Side chains at the interface of a minibinder and an Xcc1710-like protein

The target is an Xcc1710-like domain-containing protein from an uncultured bacterium, and the sequence used may be just one domain of it. Its site combines a loop, a short stretch of strand and one face of a helix.

Target sequence: MCPKCVIAAFPLNNLPHSCLHPCPMKLHSTSPTGLLAVTAYDATGIAVNGRRLERSFILTPQRLIEDWAPTSWQALCEADMAVLASLNCPVVLLGTGAQQHFPPPALLRPLMAQRVGVEVMDSFAACRTYNILVAEGRDVAAALILGA

Starting binder, 75 residues: QSLEELKKEVEEYGKKNEAAAKEILNLAIQRLLRRYIEKGDDEKYEELRKVMEEKYDEKAEVIRDILLEFIKEEQ

In silico complex, binder last:
């Protein structure tokens, strides 16, 4: 379950070897420039710049918003989505937990009307995609559902 | 992206390895869902969403064929 080779879809990962399990908590993209990045994840939580979070949160390169609290993708409501629209990010990665689940269209329509690009994926895919986009200098947010 | 271009992408991706094919089909699903939102067709949105959740574990070929049916109905 834990991502022994989770970096396969991202730019580099082909570590020559020796310690060949790029292990659960050790993502290469720590954030030397002061930007927030995902540094590890497993079945119980996600670490941002070394700090572990076990409940849902929103992450941008500059902010960690912990009071965004849907406990599952089924619990998403209009208020949760309004927070995403307020981030002023043109792209929001919506991580829906262990599996990808598309929310009802009424929840997505207002963001599309405000020209916010919402990409829906499982939460770990969102972590990996977030790190790639931040490393490219892109303005992005990840809204990550954890817990149920 | 035009519906015809999307149809061609979906047709081609069923020939790749299983994991890559499912990833690419998922992008096509998201694009079709956005198209339904833009048209205000919530009924088709919900229909596609429910089918894809029911068929989550299906082979890429099955998912491809289902998606092509939805695309055909839009033409």
């Amino acid at each position: 379950m834990c991502p022994k080779c989770v970096i396969a879809a991202f730019p580099l990962n082909n570590l020559p070897h020796s310690c060949l399990h790029p292990c659960p908590m050790k993502l290469h993209s720590t954030s030397p420039t002061g930007l927030l990045a995902v540094t590890a994840y497993d079945a119980t939580g996600i670490a941002v710049n070394g700090r572990r979070l076990e409940r849902s949160f929103i992450l941008t390169p500059q902010r960690l918003i912990e009071d965004w609290a849907p406990t599952s993708w089924q619990a998403l409501c209009e208020a949760d989505m309004a927070v995403l629209a307020s981030l002023n990010c043109p792209v929001v990665l919506l991580g829906t937990g262990a599996q990808q689940h598309f929310p009802p269209p009424a929840l997505l329509r207002p963001l599309m009307a405000q020209r916010v690009g919402v990409e829906v994926m499982d939460s770990f895919a969102a972590c990996r995609t977030y790190n790639i986009l931040v490393a490219e200098g892109r303005d992005v947010a990840a809204a990550l559902i954890l817990g149920a | 992206q035009s519906l015809e271009e999307l149809k061609k992408e979906v047709e081609e991706y069923g020939k790749k390895n299983e994991a890559a094919a499912k990833e690419i089909l998922n992008l096509a699903i998201q694009r079709l869902l956005r198209r339904y939102i833009e048209k205000g067709d919530d009924e088709k949105y919900e229909e596609l969403r429910k089918v894809m959740e029911e068929k989550y574990d299906e082979k890429a070929e099955v998912i491809r064929d289902i998606l092509l049916e939805f695309i055909k109905e839009e033409q």

The target's loop runs from Q99 to P104 and includes the aromatic F102. Its helix supplies P105, L108, R109 and M112, and its strand V118 to M121. The binder meets these mainly with its second and third helices.

All structures and binding effects here are computed estimates that await experimental testing. Each design makes replacements in the template, meaning the best binder so far.

With N26H in helix 2 and Y45L in helix 3, the binder is predicted to fall far short of the template. N26 originally hydrogen-bonds to target Q100, while Y45 bonds to the backbone of target P103 and rests against P104 and P105. Leucine lacks tyrosine's ring and hydroxyl, but the complex cannot be modelled reliably, and neither replacement can be blamed alone.

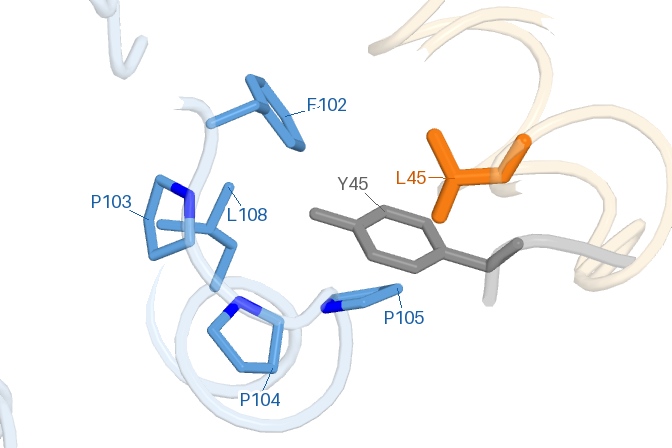
Y45L near target P103, P104 and P105, with the old side chain gray, the new one orange and target residues blue. The close-ups each come from a single predicted structure, whose polar contacts are dashed; the text goes by what most predictions agree on, which may be fewer bonds.

With I29V in helix 2, predicted binding holds steady. Both side chains touch target F102, so this hydrophobic contact seems able to spare a carbon. The template keeps I29.

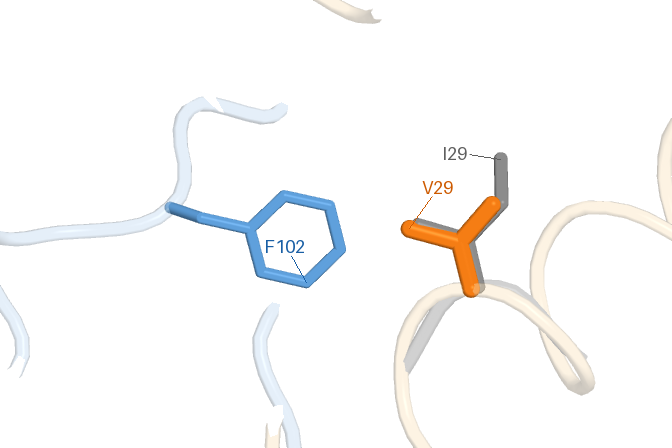
I29V beside target F102.

Here Y45R and E53D, both in helix 3, lower predicted binding sharply. Arginine puts a charge where tyrosine meets the target's prolines, and aspartate shortens the side chain that hydrogen-bonds to target H101. Either could hurt, but the binder's placement is too uncertain to tell.

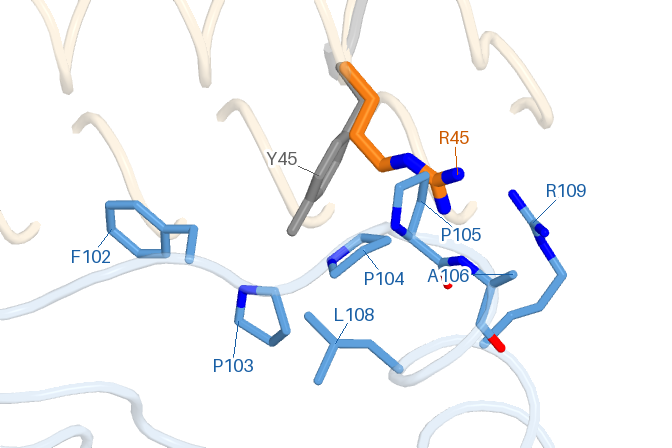
Y45R laid onto the earlier pose, near target P103, P104 and P105.

The short version for N26H, I29L and Y45H: much worse predicted binding. These alter the partners of target Q100, F102 and the prolines at once, and no dependable arrangement emerges. Every design so far that loses Y45 has this problem, which suggests the tyrosine matters, although it has not been changed alone.

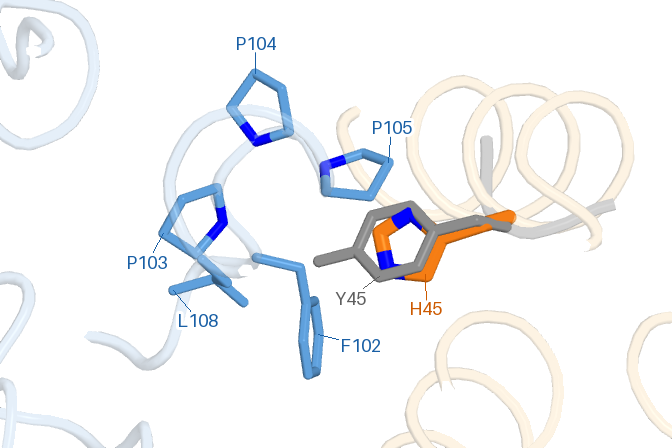
Y45H near target F102, P103, P104 and P105.

With R49A in place in helix 3, the binder is predicted to outbind the template. Alanine still touches target F102, and binder E53 trades its hydrogen bond to H101 for one to the F102 backbone, also settling against that residue. Removing a long, charged side chain may allow a closer fit, outweighing the lost contacts of Y45 with target P104 and Y56 with Q99. R49A joins the template.

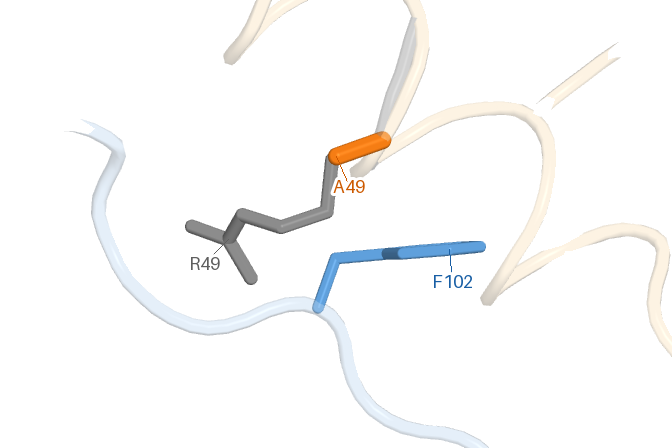
R49A beside target F102, with the old binder laid onto the new pose.

With Y56R, in a binder loop, predicted binding improves. In the current template, tyrosine lies against target Q100 and hydrogen-bonds to D122. Arginine instead lies along Q99 and bonds to the Q100 backbone, plausibly because a flexible hydrogen-bond donor suits this polar stretch. Binder E53 also regains its bond to target H101, and the I37 backbone gains one to R109. Y56R is carried forward.

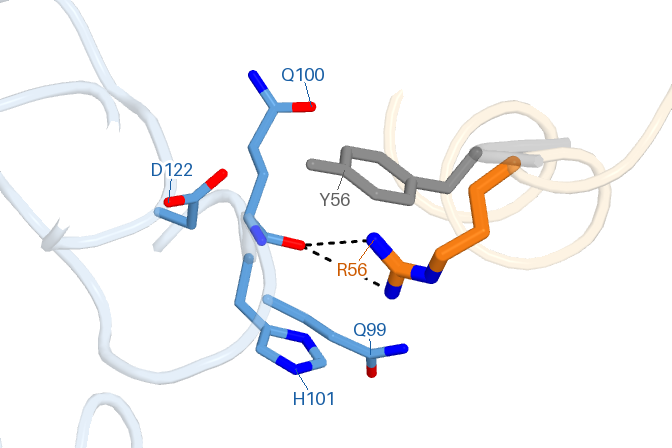
Y56R among target Q99, Q100, H101 and D122.

Here N26F greatly lowers computed binding. Phenylalanine cannot make asparagine's hydrogen bond to target Q100 and only grazes Q100 and F102. Binder Q30 also loses contact with F102, and a new bond from R56 to target H101 does not compensate. Position 26 seems to prefer a small polar group.

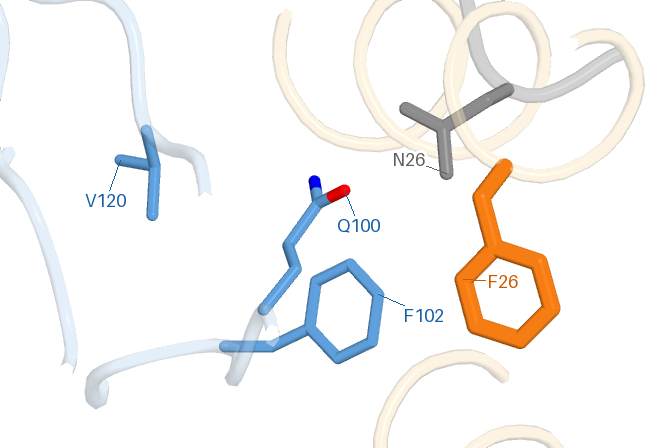
N26F near target Q100, F102 and V120.

For Q30N and E38F in helix 2, together with A49L, the prediction is much worse binding. N30 keeps the bond to the target's V120 backbone, but F38 hardly reaches M112, which glutamate contacts well. L49 still touches target F102, while E53 loses its bond to that backbone. Renewed bulk at 49 may be responsible, though the three effects cannot be separated.

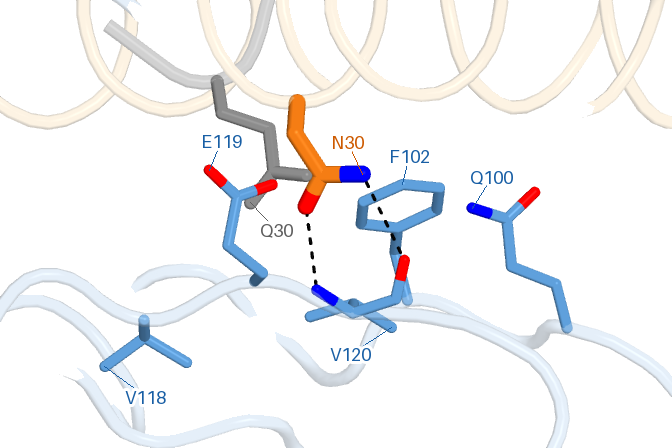
Q30N near target F102, E119 and V120.

With E53V in place, the binder is expected to underperform the template. Valine still touches target H101 but gives up the hydrogen bonds to H101 and the F102 backbone, along with packing against F102. Glutamate's reach and polar tip both appear useful here.

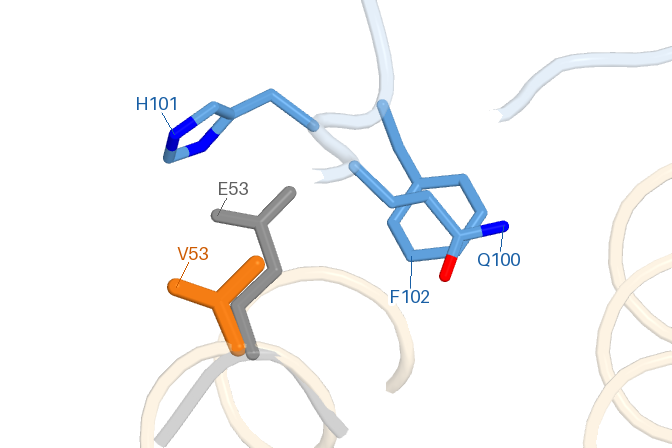
E53V beside target Q100, H101 and F102.

With L27F in helix 2 and R56N, modelled binding weakens greatly. L27 only brushes the target's I7 and E119, and phenylalanine finds no lasting partner. The shorter N56 loses arginine's hold on target Q99 and Q100, and the binder shifts. That loss is the likelier cause, although it is not isolated.

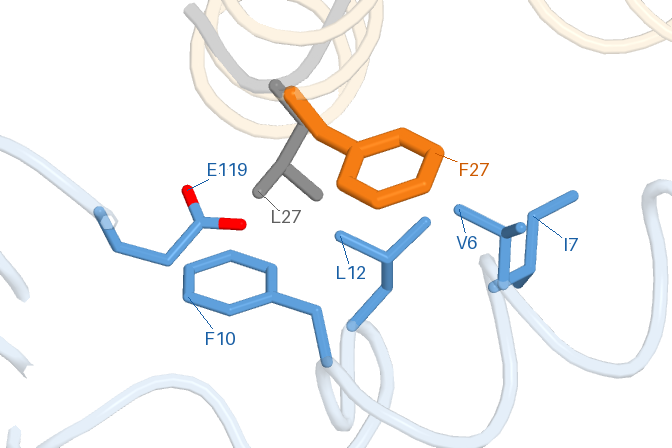
L27F with the target's I7, F10, L12 and E119.

Here E23Q, N26T and Q30W, all in helix 2, keep predicted binding steady. The binder moves, and tryptophan spreads over target L108 and V118 to V120, bonding to the backbone of V118 instead of V120. T26 bonds to target Q100 through its own backbone, and position 23, previously free, skims the target's C19 and R128. Binder R31 gains a salt bridge to target E119, while E53 loses its F102 backbone bond. Gains and losses seem to cancel, and the template stays.

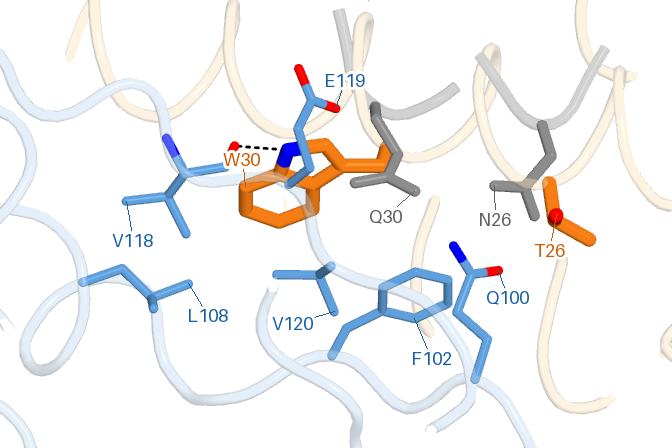
Q30W and N26T near target Q100, L108, V118 and V120.

The short version for Q30R: far weaker binding is expected. Glutamine fits against target F102 and V120 and bonds to the V120 backbone, whereas arginine makes only glancing contacts. The binder shifts, and N26 loses its bond to target Q100. Since tryptophan is tolerated in the previous combination, charge or shape is a likelier problem than size alone.

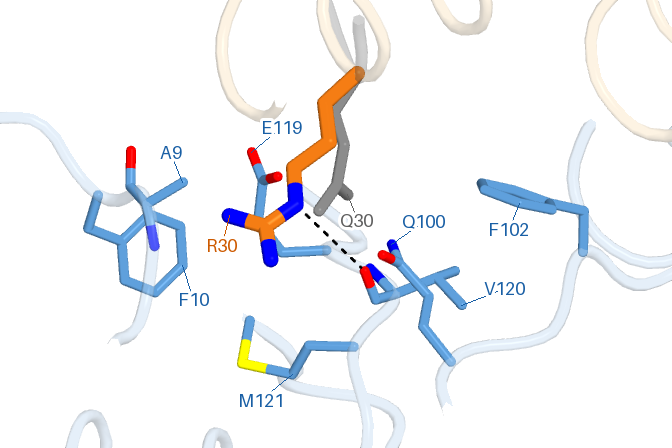
Q30R near target Q100, F102, E119 and V120.

With L27M and R56E in place, the binder is predicted to trail the template badly. Neither new side chain holds a target contact, so position 56 again lets go of target Q99 and Q100, and E53 also loses F102. This supports a role for arginine, with the caveat that position 27 changes too.

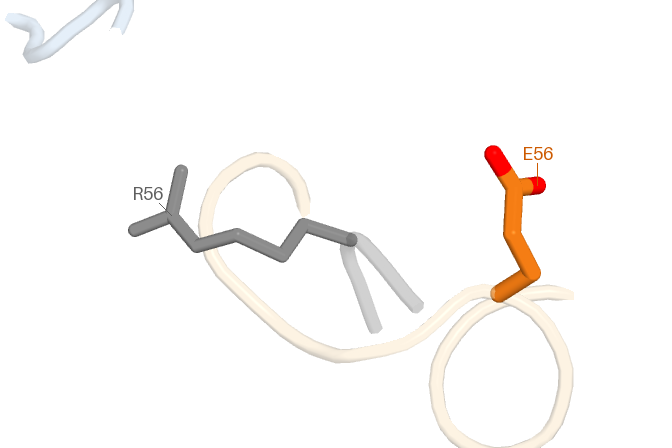
R56E with the old binder laid onto the new pose and no target residue close enough to draw.

With N26L, predicted binding drops steeply. Leucine is about the size of asparagine but lacks its amide, so the bond to target Q100 disappears, and binder Q30 again loses F102. Taken with N26F, this points to hydrogen bonding as the job of position 26.

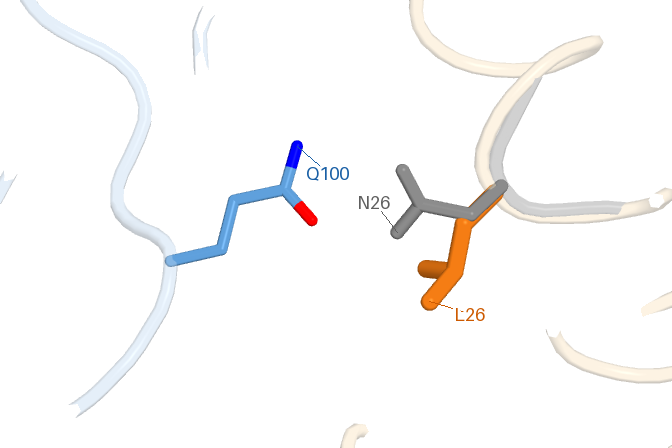
N26L beside target Q100, with the old binder laid onto the new pose.

Here E23S, L27A and Q30N raise predicted binding. Position 23 has no stable target partner before or after, and 27 remains marginal. N30 keeps the bond to the target's V120 backbone while its packing moves to E119. Binder N26 now also bonds to that backbone and R56 to target Q99, although the I37 bond to R109 and the E53 bond to H101 disappear. Smaller side chains may let helix 2 sit closer to the strand. Q30N also occurs in an earlier losing design, so credit belongs to the trio, which enters the template.

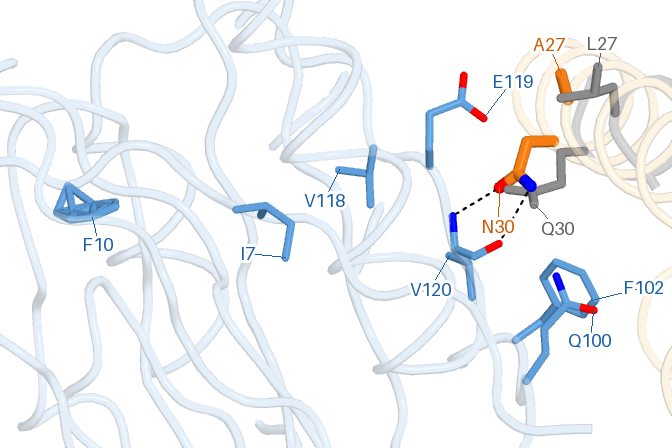
Q30N and L27A near target F102, E119 and V120.

For A20E in helix 2, the prediction is essentially no change. Neither residue makes a persistent contact with the target, and the template retains alanine.

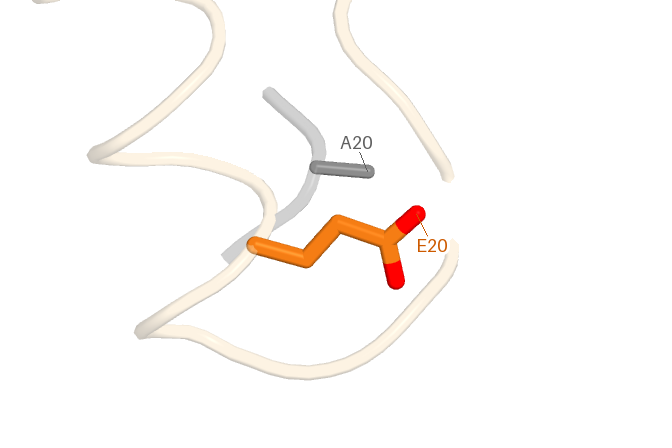
A20E with the old binder laid onto the new pose and no target residue within drawing range.

With Y13S in helix 1 and R34A in helix 2, the binder is predicted to outbind the template. Position 13 has no regular target contact in either form. In the starting design R34 forms a salt bridge with target E119 and bonds to the V118 backbone, but by now it only rests on M112, as alanine does. The contacts do not explain the gain. Both replacements are kept.

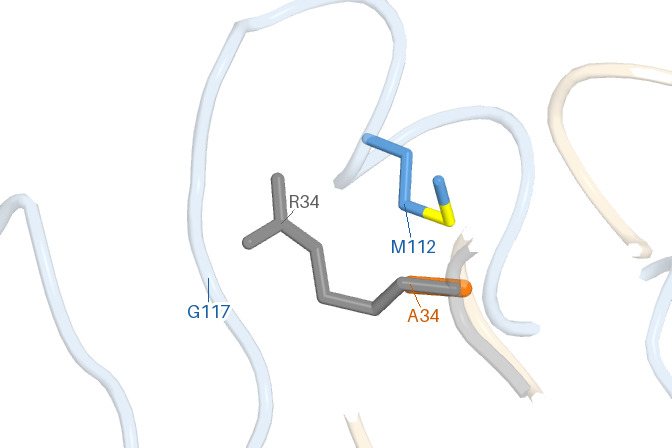
R34A near target M112 and G117.

This last design is the best overall. It carries Y13S, E23S, L27A, Q30N, R34A, R49A and Y56R, has a confidently modelled interface, and is predicted to bind far better than the start.

Final sequence: QSLEELKKEVEESGKKNEAAAKSILNAAINRLLARYIEKGDDEKYEELAKVMEEKRDEKAEVIRDILLEFIKEEQ

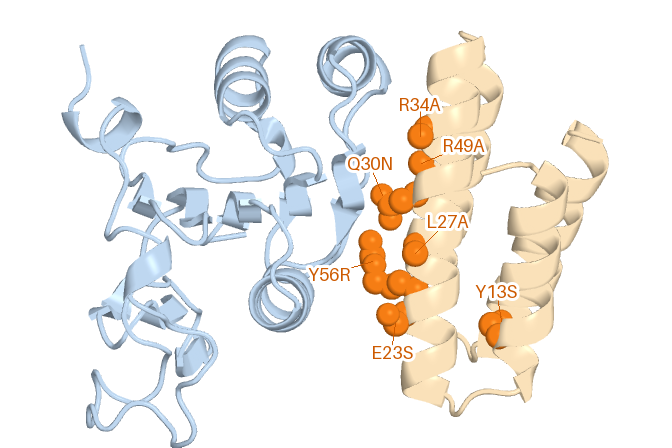
The final complex, with the target pale blue, the binder pale orange and side chains that differ from the start as orange spheres.

The predictions favor a hydrophobic center bordered by well-placed hydrogen bonds. Binder I29, L33 and a small A49 surround target F102, with valine tolerated at 29. Binder I37 covers the target's helix, A34 and E38 meet M112, and D42 pairs with R109, though L33, I37 and D42 are untested. Tyrosine at 45 offers a ring for target P105 and L108 and a bond to the P103 backbone.

Around that center, the predictions favor asparagines at 26 and 30 for the target's V120 backbone, with N26 also holding Q100, glutamate at 53 for the F102 backbone, and arginine at 56 for Q99 and Q100. Small residues at 23, 27 and 34 do well in combination. The clearest things to avoid are hydrophobic residues at 26, arginine at 30 and valine at 53. Bulk at 49 also looks unfavorable, as does giving up Y45 or R56, although the designs losing those two all carry other replacements.